Q: The target is a DUF2218 domain-containing protein from Roseobacteraceae.

Target sequence: MQLHSTFSTQRGGRYLSALCHHFGRKVEAWCDADTGWVTFPFGRCDLKQDVSGLRLVISATSQADLDRVVQVVTSHLERFAFLEHPELEWNHPAETSPSAMSEPTPHH

Starting nanobody: QVKLQESGGGLVQPGGSLRLSCASSVPISSFFMIGWYRQAPGKQRELVAGIVDNDILIYADSVKGRFTISRDDAKNTVFLQMNSLTTEDTAVYYCNANEADYDYERDYWGQGTQVTVSS

The two are predicted to dock like this:
Amino acid sequence: MQLHSTFSTQRGGRYLSALCHHFGRKVEAWCDADTGWVTFPFGRCDLKQDVSGLRLVISATSQADLDRVVQVVTSHLERFAFLEHPELEWNHPAETSPSAMSEPTPHH
Amino acid sequence: QVKLQESGGGLVQPGGSLRLSCASSVPISSFFMIGWYRQAPGKQRELVAGIVDNDILIYADSVKGRFTISRDDAKNTVFLQMNSLTTEDTAVYYCNANEADYDYERDYWGQGTQVTVSS
Repeated sequence: MQLHSTFSTQRGGRYLSALCHHFGRKVEAWCDADTGWVTFPFGRCDLKQDVSGLRLVISATSQADLDRVVQVVTSHLERFAFLEHPELEWNHPAETSPSAMSEPTPHH
Repeated sequence: QVKLQESGGGLVQPGGSLRLSCASSVPISSFFMIGWYRQAPGKQRELVAGIVDNDILIYADSVKGRFTISRDDAKNTVFLQMNSLTTEDTAVYYCNANEADYDYERDYWGQGTQVTVSS
């Protein structure tokens, strides 16, 4: 089960590093300049940044655990990006079948 | 059990300076965020300055360049140096600390210290 979100910012690399470094004190995490991940006991967050912002993909095996990853990641990002007033929207990925033809994921 | 104690408030003339202190009963490094909020009469409480993840300094636009947040880890204390004060800086200033991780989040507030800027 997955959800994704995009945060438009020019500081995506800063927030990617901050999230991975912060959680990495207690859980497995890794990042470089443009990508990263954090593995919680209840799920996972994958991060990617570019000039347009920070892209987040969360995954878990249950809806309850998915909601926990959403809340943890959202609350910490809101603190790191406090003055940018992030408003994260969490959306389902484009079509769940990997063999399906690609369709763009509308959002905004 | 975490306690925050503010000090350093008072009455000052416009253009003057004050230094606020927030003493913590636990190390500053244990907080995800610690800093200062203020509330003027009839207004919403607003962030003034903060330290996020022991690294990132943030300031409200209205105080940038005039206020400086700092810390003394040996004394478990955070400071707010306030320079070039105006009457619009008159407020109760609160120390706030946040403990947060993947499994825990809690906020702590001091009782506040009054800052009054008047001519």

A: All the structures and binding effects discussed here are computed predictions rather than laboratory measurements.

Q: Would you expect Y102H, numbering sequentially along the chain, to help this binder engage the target?

A: No, it should greatly hinder engagement. Y102, in the binder's CDR3 loop, nestles among target residues F23, K26, V27, F40, P41 and F42. With histidine, the binder cannot be placed reliably. A smaller, more polar ring probably suits this largely hydrophobic pocket poorly.

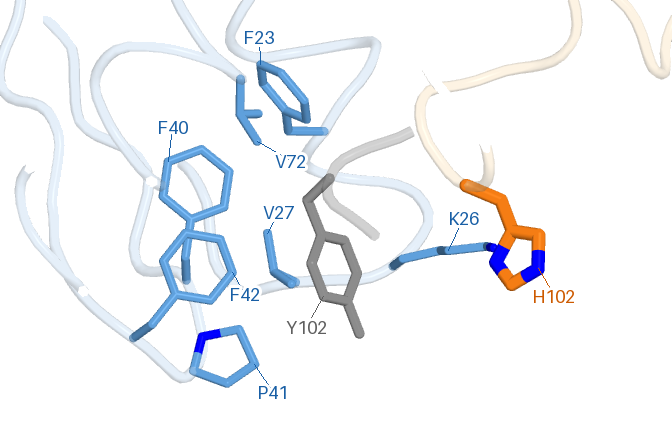
Y102H is laid onto the earlier design's pose, with the old side chain gray, the new one orange and target residues, including F23, F40 and F42, blue. Dashes in these pictures mark polar contacts in a single prediction; the text goes by what most predictions agree on, which may be fewer bonds.

Q: Should I expect D53E to boost binding?

A: No, expect essentially no change. In CDR2, either acid hydrogen-bonds to the target's H22, forms a salt bridge with R25 and touches F80. Glutamate adds some packing against H22 to no evident benefit, so D53 stays.

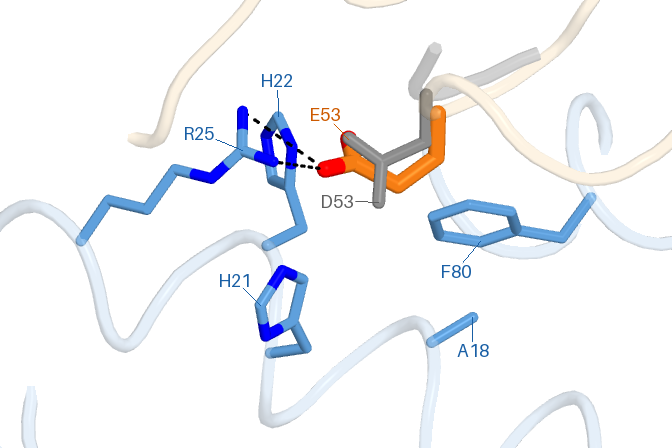
D53E is shown with target residues H22, R25 and F80.

Q: Does the D107N variant bind less or more avidly than the working design?

A: About equally avidly, by prediction. The CDR3 aspartate pairs with the target's R79, while asparagine finds no lasting partner. That salt bridge appears dispensable, though the edit is not kept.

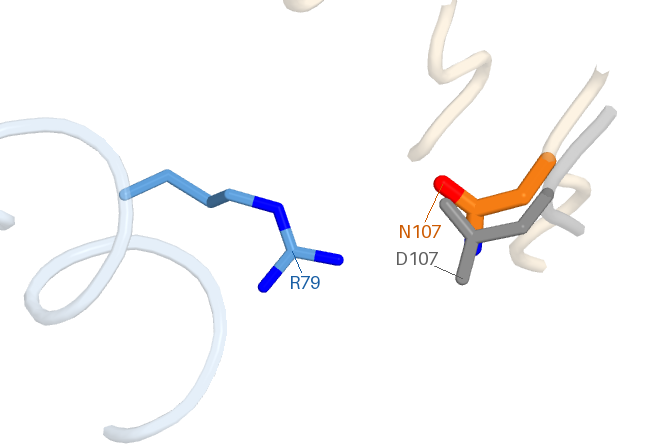
D107N is shown with target residue R79.

Q: Would you expect A100S to help engagement?

A: Yes, it should help. This CDR3 residue keeps its backbone hydrogen bond to the target's H22, and where alanine only rests against H76, serine hydrogen-bonds to it. A small hydroxyl seems to add a polar partner without crowding the loop. A100S joins the working design.

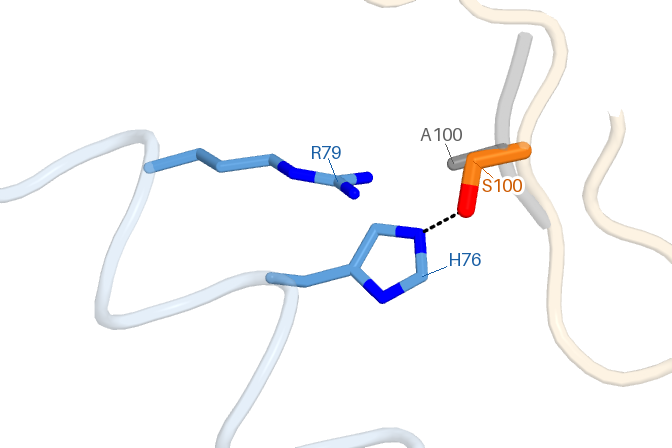
A100S is shown with target residues H76 and R79.

Q: Should I expect a boost from D53L?

A: No, expect a decline. Leucine keeps the contact with the target's F80 and adds A18 and H22, but gives up the salt bridge to R25. Elsewhere, binder V52 loses target R79, while binder S100 bonds to R79 and binder D101 pairs with R25. These gains apparently do not make up for replacing an acid beside a basic patch.

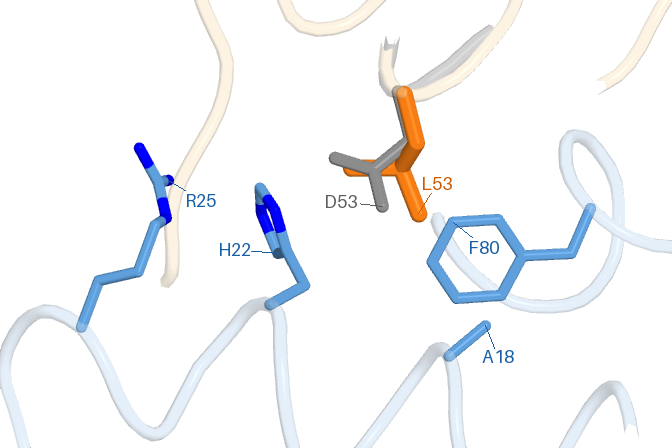
D53L is shown with target residues A18, H22, R25 and F80.

Q: Does I56V make binding less or more avid?

A: Predicted binding is about the same. The shorter CDR2 side chain only grazes the target's F80, which isoleucine lies against, and binder D101 loses contact with target K26. Neither loss seems costly, and the working design is unchanged.

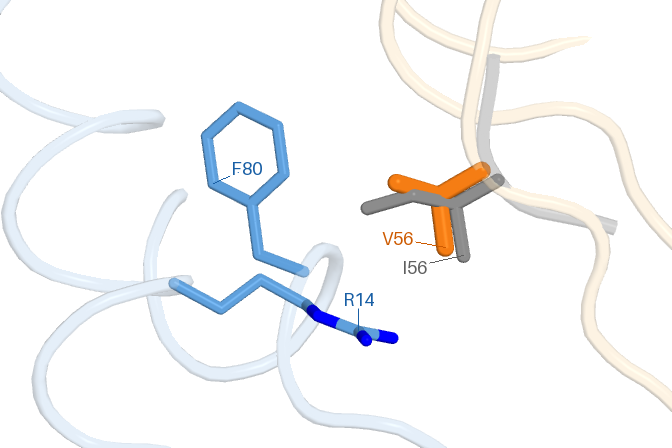
I56V is shown with target residues R14 and F80.

Q: Would N98L help the binder engage?

A: Yes, it should. In CDR3, asparagine's hydrogen bond to the target's R79 gives way to leucine packing against the same residue. Arginine has a hydrocarbon stem as well as a charged tip, which may make a nonpolar neighbour suitable. N98L is carried forward with A100S.

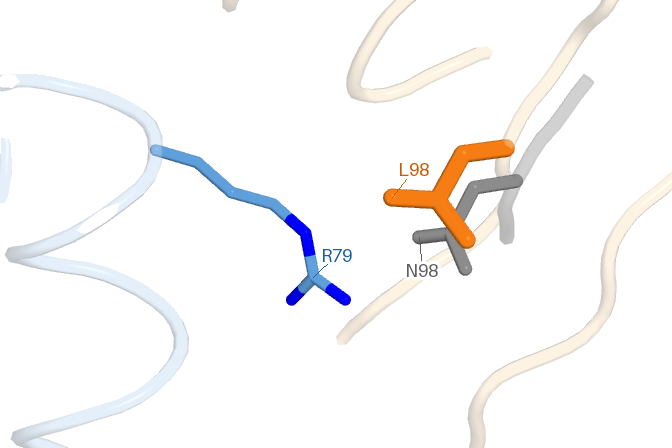
N98L is shown with target residue R79.

Q: Should I expect Y102V to boost binding?

A: No, expect a steep decline. Tyrosine spans the target pocket around F23, F40 and F42, whereas valine yields no dependable binding arrangement. Taken with histidine, this suggests that the pocket needs a side chain that is both large and mostly nonpolar.

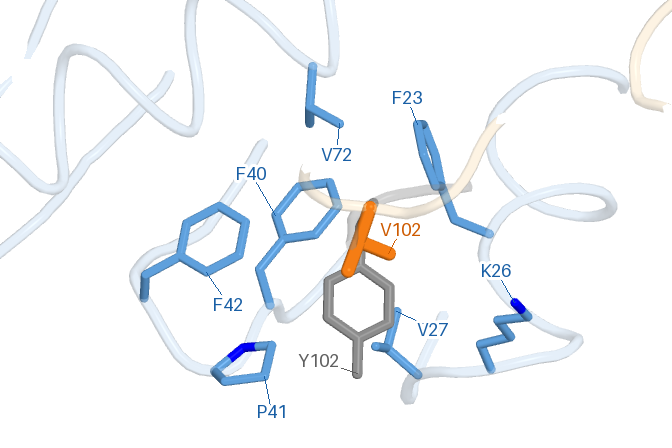
Y102V is shown with target residues including F23, V27, F40 and F42.

Q: Is the D53F variant a less or more avid binder?

A: Less avid, as modelled. Aspartate here contacts only the target's F80, and phenylalanine adds A18, H21 and H22. Both hydrophobic replacements fare worse while glutamate is tolerated, suggesting a preference for an acid. The contacts alone do not explain this round, since D53 now has no salt bridge to lose.

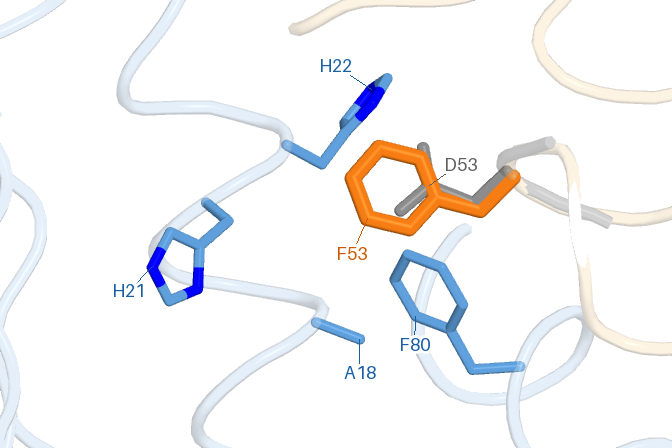
D53F is shown with target residues A18, H21, H22 and F80.

Q: Would you expect L98P to help engagement?

A: No, it should hinder it severely. Proline still touches the target's R79, but binder residues F32, D53 and I58 lose target H76, F80 and L83, respectively. New contacts from binder S100 to R79 and binder Y102 to target V72 do not compensate. Proline's constrained backbone may distort CDR3 and shift how the binder sits.

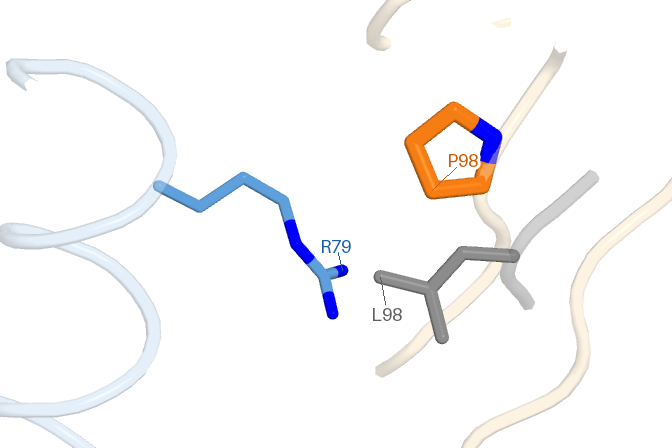
L98P is shown with target residue R79.

Q: Should I expect S100N to strengthen binding?

A: No, expect a large drop. Asparagine still hydrogen-bonds to the target's H76, but the backbone bond to H22 disappears. Binder D53 gains a bond to H22, and binder D101 replaces D103 as the salt-bridge partner of target K26. Alanine and serine both keep the backbone bond, so extra bulk probably displaces the loop.

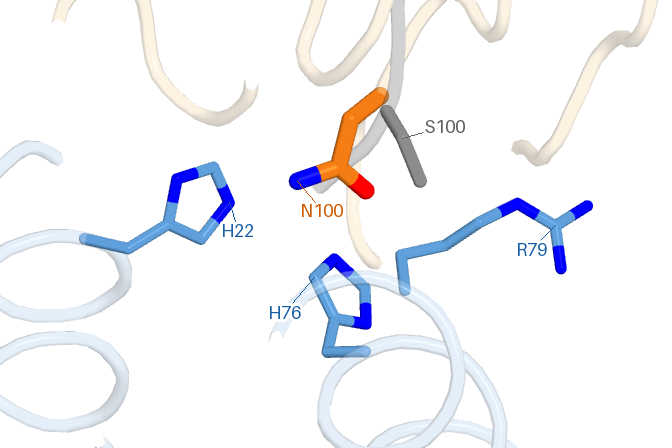
S100N is shown with target residues H22, H76 and R79.

Q: Does the F32V variant bind less or more avidly than the working design?

A: Far less avidly, by prediction. The CDR1 phenylalanine lies against the target's H22, H76, R79 and F80, while valine reaches only F80. Binder S100 gains a hydrogen bond to R79, but that seems a poor substitute for a broad ring covering this helical surface.

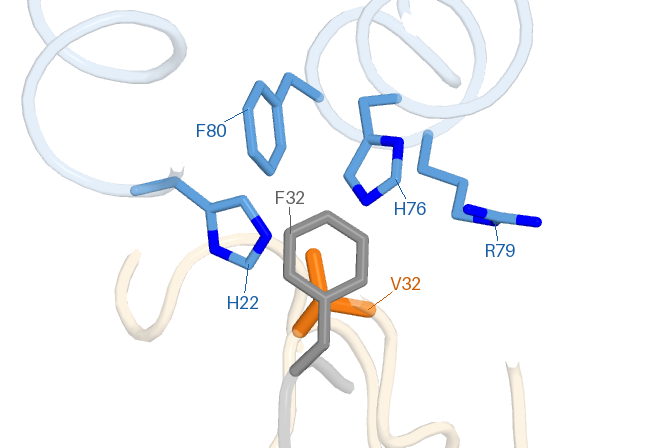
F32V is shown with target residues H22, H76, R79 and F80.

Q: Would you expect D55E to help the binder engage?

A: No, predicted engagement seems unaffected. The CDR2 aspartate only brushes the target's R14, and glutamate makes no persistent contact, so little appears to be at stake. D55 stays.

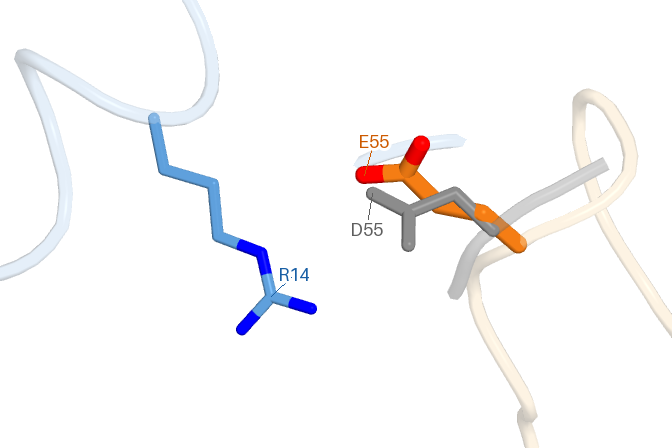
D55E is shown with target residue R14.

Q: Should I expect I56F to boost binding?

A: Yes, a boost is predicted. Phenylalanine retains isoleucine's contacts with the target's R14 and F80 and extends to Y15 and A18. Since valine makes little difference here, the gain plausibly comes from surface that neither smaller residue reaches. I56F enters the working design.

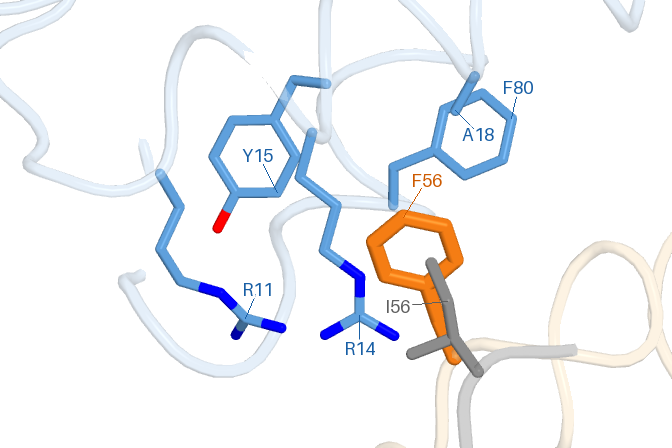
I56F is shown with target residues R14, Y15, A18 and F80.

Q: Does D103Y make binding less or more avid?

A: It should be about equally avid. This CDR3 position trades a salt bridge with the target's K26 for a hydrogen bond to it, and binder D101 stops touching that lysine. The exchange looks roughly even, and D103 stays.

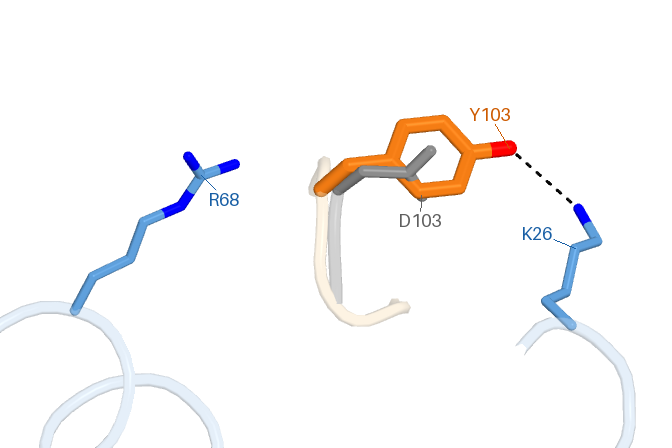
D103Y is shown with target residues K26 and R68.

Q: Would you expect Y102F to help engagement?

A: No, it should make little difference. Phenylalanine meets the same target residues as tyrosine: F23, K26, V27, F40, P41 and F42. The hydroxyl therefore looks unnecessary, with the six-membered ring doing the work. Y102 is retained.

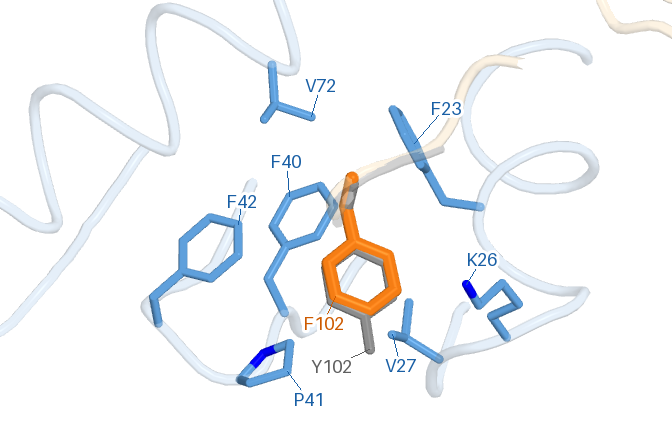
Y102F is shown with target residues including F23, F40, P41 and F42.

Q: Which design comes out best overall?

A: The one carrying I56F, N98L and A100S. It is predicted to bind far better than the starting nanobody, and its interface is modelled with confidence.

Final sequence: QVKLQESGGGLVQPGGSLRLSCASSVPISSFFMIGWYRQAPGKQRELVAGIVDNDFLIYADSVKGRFTISRDDAKNTVFLQMNSLTTEDTAVYYCNALESDYDYERDYWGQGTQVTVSS

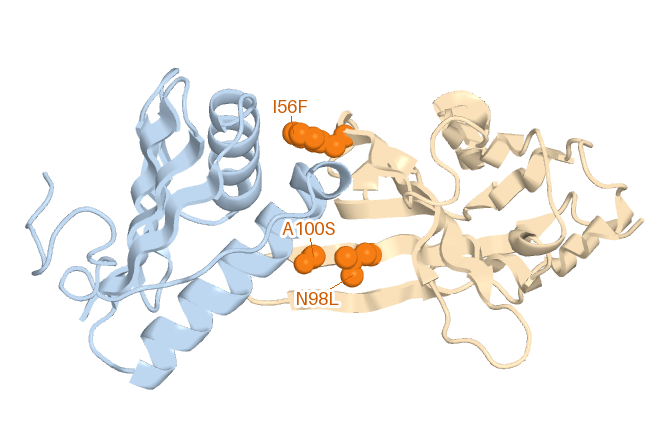
The whole final complex is shown with the target pale blue, the binder pale orange and the side chains changed by I56F, N98L and A100S as orange spheres.

Q: What does this target want from a binder?

A: The predictions favor aromatic rings at three binder positions: tyrosine or phenylalanine at 102 for the target pocket around F23, F40 and F42, phenylalanine at 32 across H22, H76, R79 and F80, and phenylalanine at 56 reaching Y15 and A18. They also favor leucine at 98 against the target's R79, an acid at 53, and serine at 100, which bonds to target H76 while preserving the backbone bond to H22. The edits tried at binder positions 55, 103 and 107 matter little.

They disfavor smaller side chains at 32 or 102, proline at 98, the bulkier asparagine at 100, and hydrophobic residues at 53, even when those touch more of the target.